# Side-chain swaps in a minibinder against a DUF1684 protein

The target is a DUF1684 domain-containing protein from Bacteroidota, and the sequence used may represent one domain of it. Its site spans helices, strands and loops, and mixes aromatic and aliphatic side chains with charged ones.

Target sequence: MRFFAPNEHYKVVATFTTTPDAKAFDMPTHSGKTKKFRQYGALHFKINDTAVQLSVYQNLSLLKDDEEHLFVPFTDATSYIETYAGGRYIDLSIKDIKSNKITIDFNKCYNPYCAFADGYNCPIPPVENRLFVAIHAGEQLFGKEH

Starting minibinder, 76 residues: MSRYRRFLREMIERAAEAMRRKGIDPREAAFIAAQLEKKAYASAFDAEELLRLNRDLLEGLGEEPYSEEEVRRAFQ

Predicted complex (target, then binder):
Amino acid sequence: MRFFAPNEHYKVVATFTTTPDAKAFDMPTHSGKTKKFRQYGALHFKINDTAVQLSVYQNLSLLKDDEEHLFVPFTDATSYIETYAGGRYIDLSIKDIKSNKITIDFNKCYNPYCAFADGYNCPIPPVENRLFVAIHAGEQLFGKEH
Amino acid sequence: MSRYRRFLREMIERAAEAMRRKGIDPREAAFIAAQLEKKAYASAFDAEELLRLNRDLLEGLGEEPYSEEEVRRAFQ
Repeated sequence: MRFFAPNEHYKVVATFTTTPDAKAFDMPTHSGKTKKFRQYGALHFKINDTAVQLSVYQNLSLLKDDEEHLFVPFTDATSYIETYAGGRYIDLSIKDIKSNKITIDFNKCYNPYCAFADGYNCPIPPVENRLFVAIHAGEQLFGKEH
Repeated sequence: MSRYRRFLREMIERAAEAMRRKGIDPREAAFIAAQLEKKAYASAFDAEELLRLNRDLLEGLGEEPYSEEEVRRAFQ
């Protein structure tokens, strides 16, 4: 596994807004199978003075296991180039949201398991989470191997 | 902690131990294990995916994979 060198510019404070009326939906995967999610809210932040936003989701099949778990799938300008074409993921926890703020550490963003192996059903980042800025942090592109 | 997450953690710890026996640096093995658990948990593998991981991960390291019954029990 290969990561960019840690860079404090990609550890940002985001403003969180809630989406309490969001309904369950089927998030697609590359195999054509779907997994059930619900949007929990959105994160508002800046990368190099560019304002951007990411939707934050709960995986409904994991809800009984960890009701605090939040999932942020995304693509950015590095996708297909320095990073995995299928995007990358961030895990957050509801308990870390303090006064509608939470830190996003992109240095910890990671490849879906599908970047390493075939036969898995990894969520495809929704189009709303396609960032037009480059996130030069977190896991880099690596060959399919273990 | 759910049966699914507990089972994943146990499987991945077996894999990390096997990596150490093959001479992988313990810090590197621990890092790989943490990344594998994160990736598997975030994707919320179904039974077929978990059966595939069981084989691909453990057999690839020369370990005896869990039985199909053991893997499916993680979802009960």

All structures and binding outcomes here are computed predictions, not measurements. Each step applies one or more swaps to the parent, meaning the best design so far.

## 1. K38A/A42V

Grafting K38A/A42V onto the starting design is predicted to loosen its grip on the target greatly. In the parent, Lys38 and Ala42 of binder helix 2 both rest against target Tyr110, and Ala42 also meets target Phe71. The variant cannot be placed reliably on the target. Lost lysine packing or crowding by valine could be responsible, and both swaps are dropped.

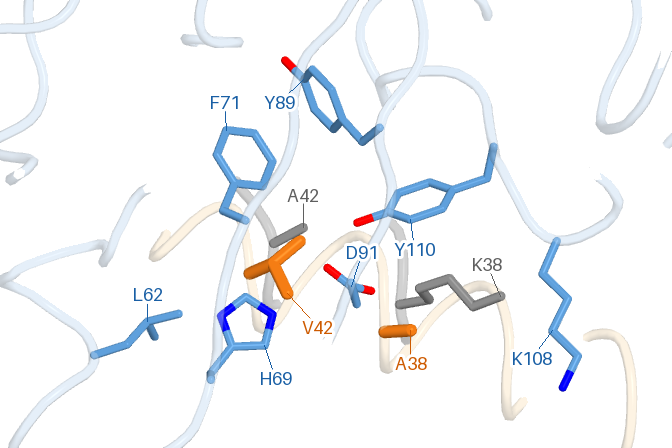
K38A/A42V near target Phe71, Lys108 and Tyr110, with old side chains in gray, new ones in orange and target residues in blue. Here and below, any dashes link polar atoms that lie close in one sampled model; a bond that most other predictions lack is treated as absent in the text.

## 2. Q35V/L36I

Judged against the parent, the Q35V/L36I variant's predicted hold is looser. In binder helix 2, Gln35 touches target Met1 and Phe3, while Leu36 touches target Met1 and Tyr113. Of these partners, valine keeps only Met1 and isoleucine only Tyr113. The β-branched replacements may cover this hydrophobic patch less fully, and the parent stays.

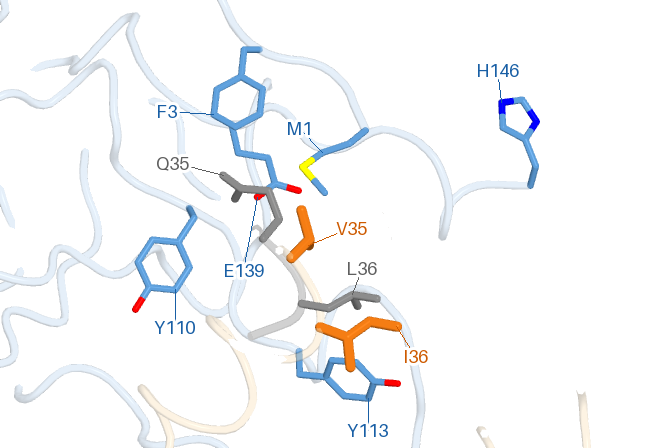
Q35V/L36I beside target Met1, Phe3 and Tyr113.

## 3. K38R/D46R

The K38R/D46R pair severely compromises predicted affinity. In the parent, binder Lys38 lies against target Tyr110, and Asp46, in the loop after helix 2, forms a salt bridge with target Lys33. No dependable bound arrangement emerges for the variant. Reversing the charge beside a lysine plausibly causes repulsion, although K38R may also contribute. Neither swap is kept.

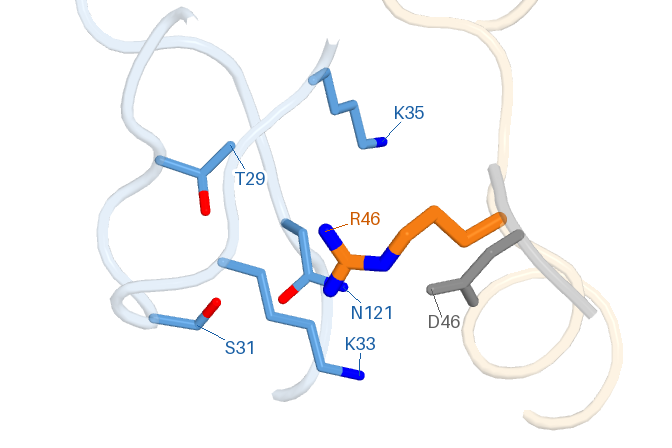
D46R near target Lys33, Lys35 and Asn121, with the variant laid onto the parent's pose.

## 4. L53F/D56E

For L53F/D56E, the prediction is an improvement. In binder helix 3, Phe53 contacts target Tyr113 and Tyr120 and hydrogen-bonds to the latter through its backbone, just as leucine does. Binder Glu56 likewise preserves the aspartate's hydrogen bond to target Tyr120.

These unchanged partners do not explain the gain. An aromatic ring may fit the tyrosines more closely, or the longer acid may bond more comfortably, but neither swap is tested alone. Both are carried into the new parent.

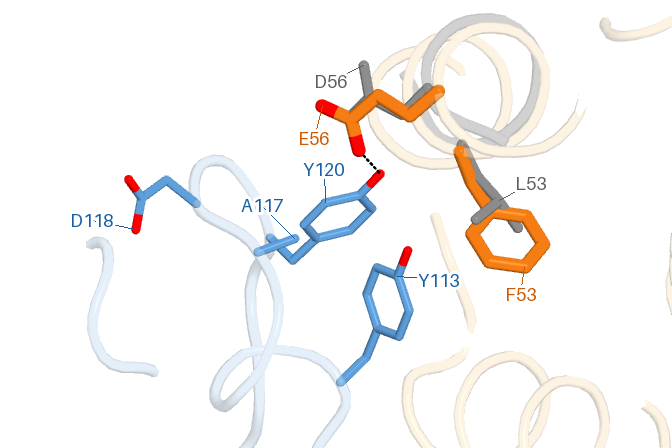
L53F/D56E beside target Tyr113 and Tyr120.

## 5. K39I/E56W

The K39I/E56W variant is expected to bind far less tightly than the parent. Lys39 of binder helix 2 lies among target Met1, Tyr110, Tyr113 and Phe116, hydrogen-bonds to the backbone of target Asn111 and pairs with target Glu139. Binder Glu56 bonds to target Tyr120.

The variant's placement is too uncertain to assign contacts. Isoleucine cannot supply the lysine's polar interactions, a likely cost, but the bulky tryptophan could also interfere. The parent is retained.

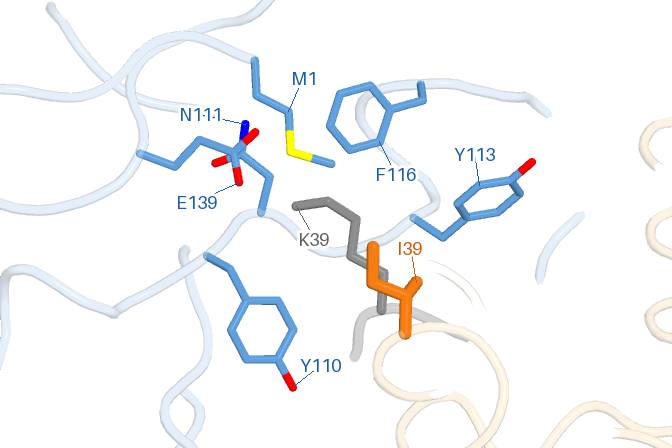
K39I among target Tyr110, Asn111, Tyr113 and Glu139.

## 6. F45I

In the F45I variant, predicted recognition of the target is poorer than in the parent. Phe45 in the binder loop sits against target Tyr113 and Tyr120, whereas isoleucine leaves both and touches target Lys35. Nearby, binder Ala44 loses its backbone hydrogen bond to that lysine, and binder Asp46 loses its salt bridge. The ring appears to help position the loop, and it stays.

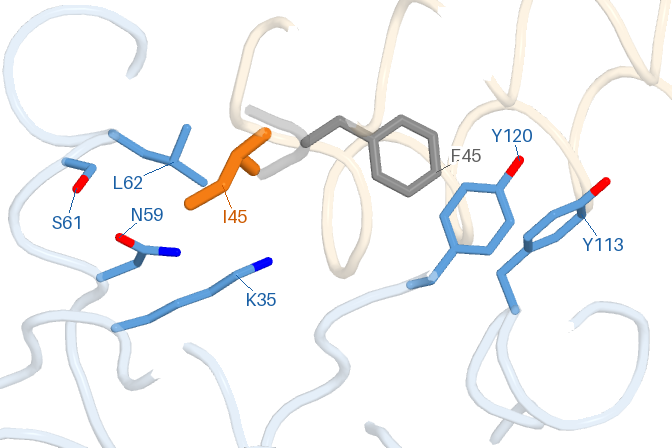
F45I with target Lys35, Tyr113 and Tyr120.

## 7. S43V

Introducing S43V into the parent improves its modelled grip. Ser43 in the binder loop offers only a backbone hydrogen bond to target Lys35. Valine keeps that bond and adds packing against target Phe71, Tyr89 and Pro123, which suggests that it fills a hydrophobic recess left open by serine.

Elsewhere, binder Tyr41 moves its hydrogen bond from target Asp65 to Asp66, binder Arg5 pairs with the same Asp66, and binder Lys38 bonds to the backbone of target Lys108. This variant becomes the parent.

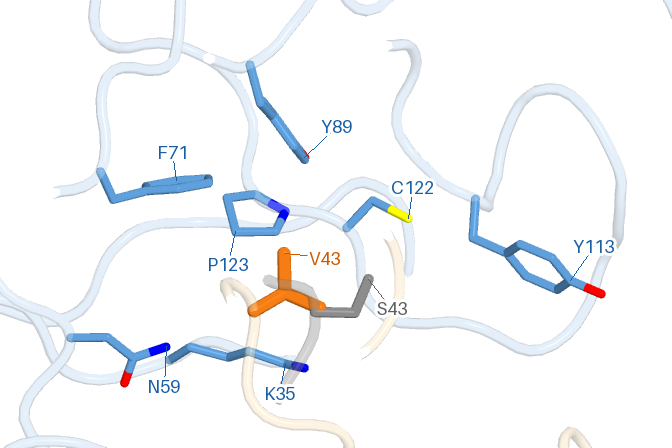
S43V with target Lys35, Phe71, Tyr89 and Pro123.

## 8. E49D

Compared with the parent, the E49D variant has a much looser predicted hold. Glu49 of binder helix 3 forms a salt bridge with target Lys35, lies against target Tyr120 and Asn121, and bonds to the backbone of the latter. Aspartate still touches the tyrosine and bonds to the asparagine, but the salt bridge disappears. Since the charge is the same, the shorter reach is the probable cause. Glutamate is retained.

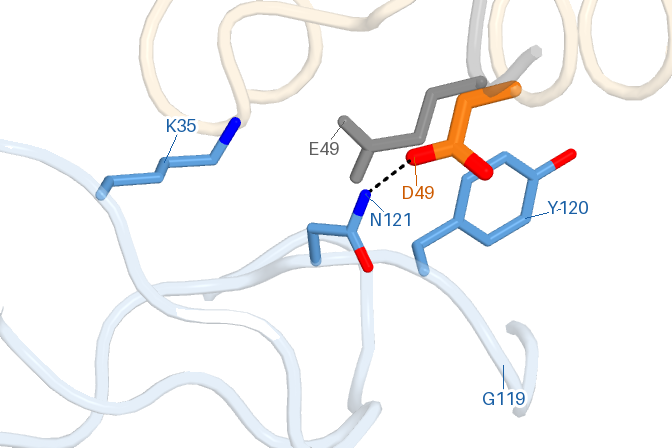
E49D beside target Lys35, Tyr120 and Asn121.

## 9. A42S/A44G

The A42S/A44G pair lowers computed affinity. Binder Ser42 keeps the alanine's backbone bond to target Asn59 and its contact with target Phe71, and adds a hydrogen bond to target Tyr110. In the binder loop, Gly44 keeps the backbone bond to target Lys35 but loses the alanine's contact with target Leu62. The added bond apparently fails to offset the costs of the pair, and the parent stands.

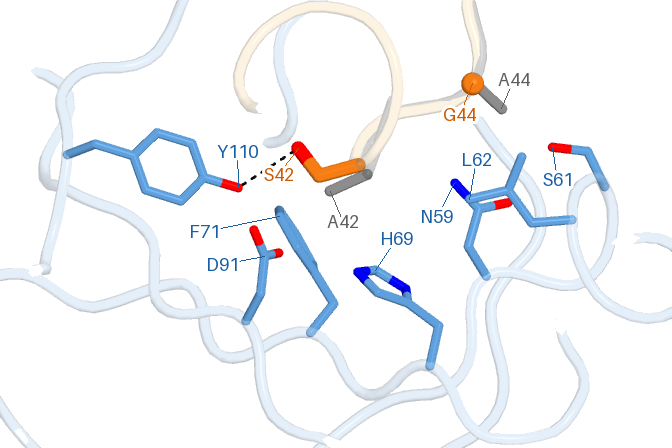
A42S/A44G near target Asn59, Leu62, Phe71 and Tyr110.

## 10. Q35H/Y41F

For Q35H/Y41F, the prediction is a setback. Binder His35 touches target Met1 and Phe3, as glutamine does. Further along helix 2, Phe41 stays against target Leu62 and His69 and meets target Asp65, but lacks the hydroxyl that bonds to target Asp66. That missing bond may matter, though this step cannot separate the swaps. Neither is adopted.

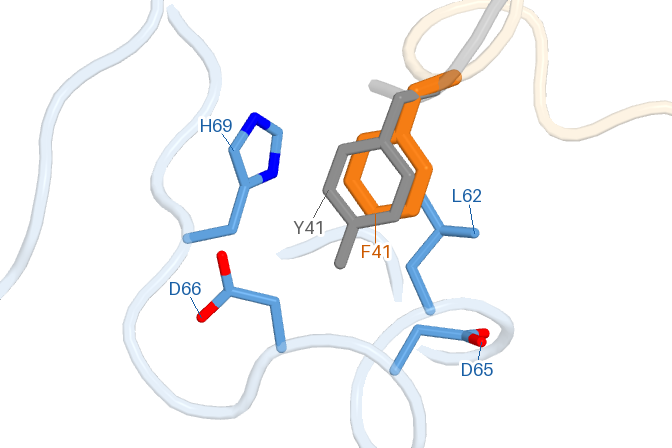
Y41F among target Leu62, Asp65, Asp66 and His69.

## 11. A44G

The A44G variant is predicted to bind less tightly than the parent. As in step 9, the backbone bond to target Lys35 survives, the contact with target Leu62 goes, and binder Phe45 parts from target Tyr113. Glycine alone is therefore enough to incur a penalty, perhaps because removing the methyl group both reduces packing and makes the loop more flexible. Alanine stays.

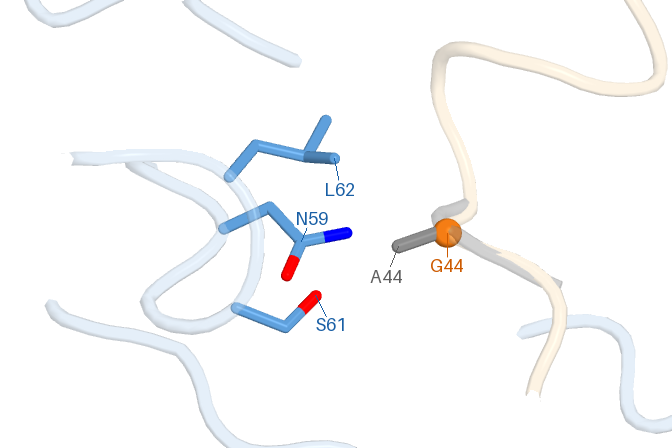
A44G beside target Asn59, Ser61 and Leu62.

## 12. Q35H

With Q35H alone, modelled recognition is poorer than in the parent. Histidine retains the glutamine's partners, target Met1 and Phe3, so its own contacts do not explain the result. However, target Met1 loses binder Leu36 and Lys39 and gains binder Phe31 and Ile32, hinting that the ring disturbs local packing. This swap could also account for the decline in step 10, and it is discarded.

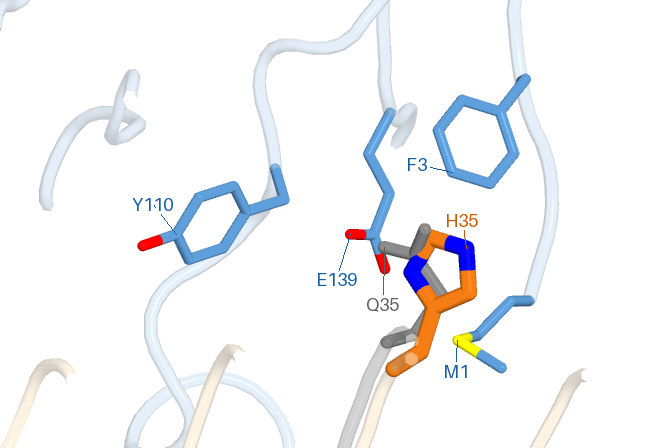
Q35H near target Met1, Phe3 and Tyr110.

## 13. R52D

Grafting R52D onto the parent sharply loosens its predicted grip. Arg52 of binder helix 3 lies along target Gly119 and Tyr120, while aspartate only grazes the tyrosine. The short side chain probably cannot cover this target loop, and its negative charge may be unwelcome near target Asp118. Arginine is kept.

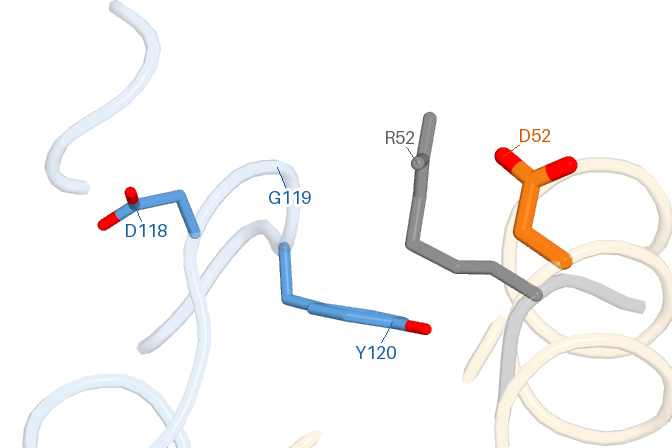
R52D beside target Asp118, Gly119 and Tyr120.

## 14. Y41F/A42S

Judged against the parent, the Y41F/A42S variant's computed hold is looser. Binder Phe41 again gives up the hydrogen bond to target Asp66. Binder Ser42 keeps target Phe71 and gains target Tyr89 and Tyr110, but loses the backbone bond to target Asn59. Meanwhile, binder Val43 separates from target Phe71 and Tyr89, so the new contacts may come at its expense. The parent is unchanged.

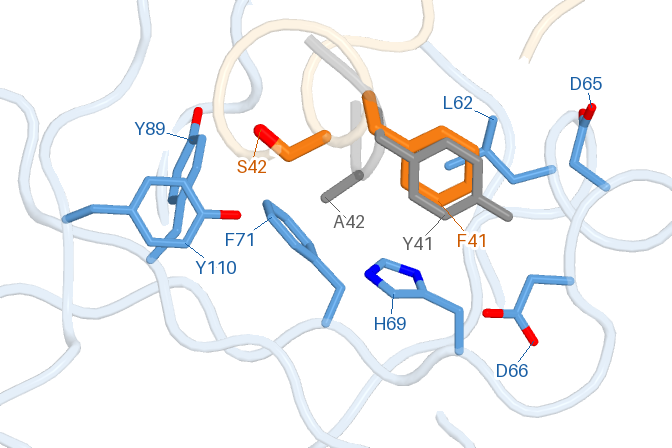
Y41F/A42S with target Asp66, Phe71, Tyr89 and Tyr110.

## 15. L36F/V43I

The L36F/V43I pair compromises predicted affinity. In binder helix 2, Phe36 keeps the leucine's contact with target Met1 and adds target Tyr113. Binder Ile43 retains the valine's backbone bond and its contacts with target Tyr89 and Pro123, but trades target Phe71 for Cys122. Isoleucine may fit the recess less well, although either swap could be responsible. Both are dropped.

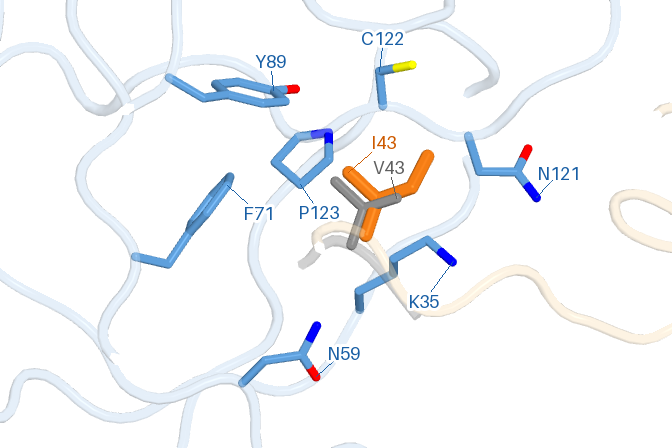
V43I among target Phe71, Tyr89, Cys122 and Pro123.

## 16. F45V

For F45V, the prediction is a large setback. Binder Val45 touches target Leu62 in place of the phenylalanine's partners, target Tyr113 and Tyr120. Binder Ala42 also loses its links to target Asn59 and Phe71. Together with step 6, this suggests that smaller β-branched side chains cannot replace the ring's reach to the tyrosines. Phenylalanine stays.

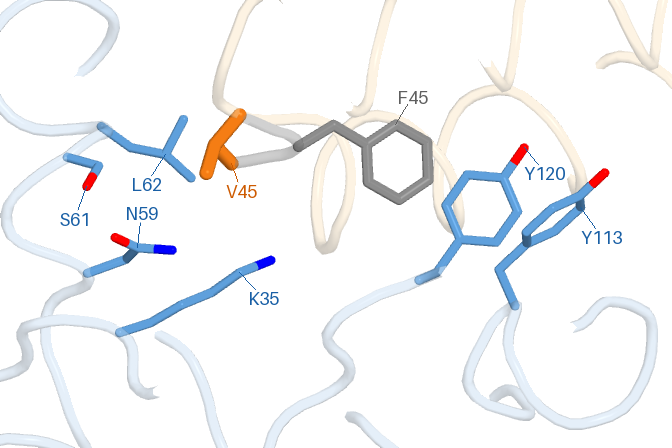
F45V with target Leu62, Tyr113 and Tyr120.

## 17. Y41F/A42V

The Y41F/A42V variant is expected to bind less tightly than the parent. Binder Phe41 lacks the bond to target Asp66, and binder Val42 gains target Tyr89 and Tyr110 while losing the backbone bond to target Asn59. As in step 14, binder Val43 leaves target Phe71 and Tyr89. A residue larger than alanine may compete with its neighbour for space, but both variants also carry Y41F, so the cause is unresolved. The parent is retained.

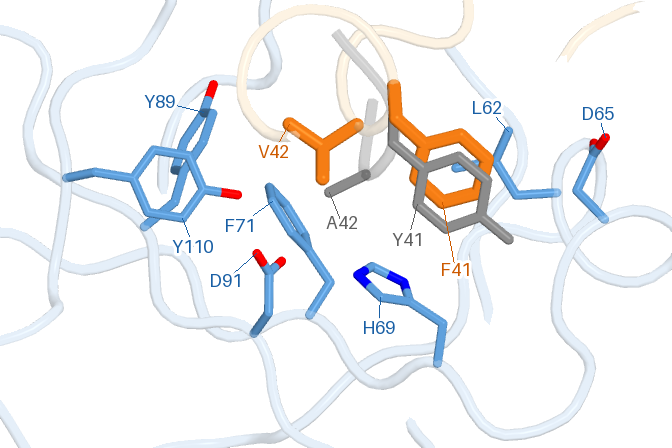
Y41F/A42V near target His69, Phe71, Tyr89 and Tyr110.

## The resulting design

The best design is the one from step 7, carrying S43V/L53F/D56E. Its predicted binding is far better than that of the start, and its interface is modelled with confidence.

Final sequence: MSRYRRFLREMIERAAEAMRRKGIDPREAAFIAAQLEKKAYAVAFDAEELLRFNRELLEGLGEEPYSEEEVRRAFQ

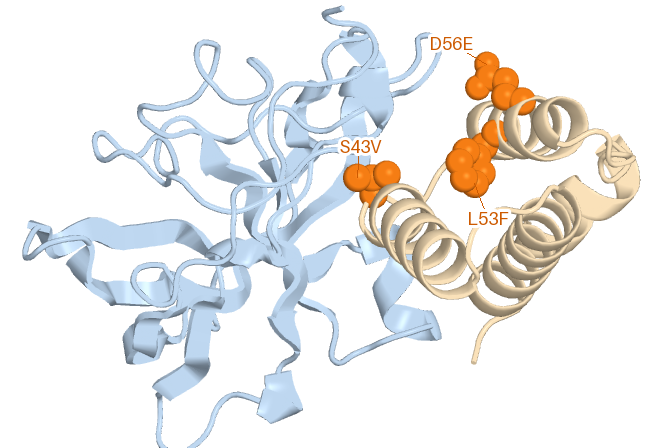
The whole final complex, with the target in pale blue, the binder in pale orange and the S43V/L53F/D56E side chains as orange spheres.

## What this target wants from a binder

The predictions favor a closely fitted loop between binder helices 2 and 3, with backbone hydrogen bonds to target Lys35. In that loop, Val43 suits the recess formed by target Phe71, Tyr89 and Pro123. Binder Ala44 supplies a methyl group for target Leu62, and binder Phe45 supplies a ring for target Tyr113 and Tyr120.

On binder helix 3, they favor side chains with reach: Glu49 to pair with target Lys35, and Arg52 to cover target Gly119 and Tyr120. Binder Phe53 and Glu56 also engage that tyrosine and are supported as a pair.

On binder helix 2, glutamine is preferred to histidine at position 35. Evidence from paired swaps, which is less specific, supports keeping binder Leu36, Lys38, a small Ala42, Tyr41 with its hydroxyl, and Lys39 with its charge facing target Glu139.

The predictions argue against shortening binder Glu49 or Arg52 to aspartate, replacing the ring at position 45 with a branched aliphatic group, or placing glycine at 44. More tentatively, they disfavor extra bulk at binder position 42, isoleucine at 43 and a positive charge at 46. Even chemically conservative swaps can weaken predicted binding here, so length and shape need as much attention as charge and hydrophobicity.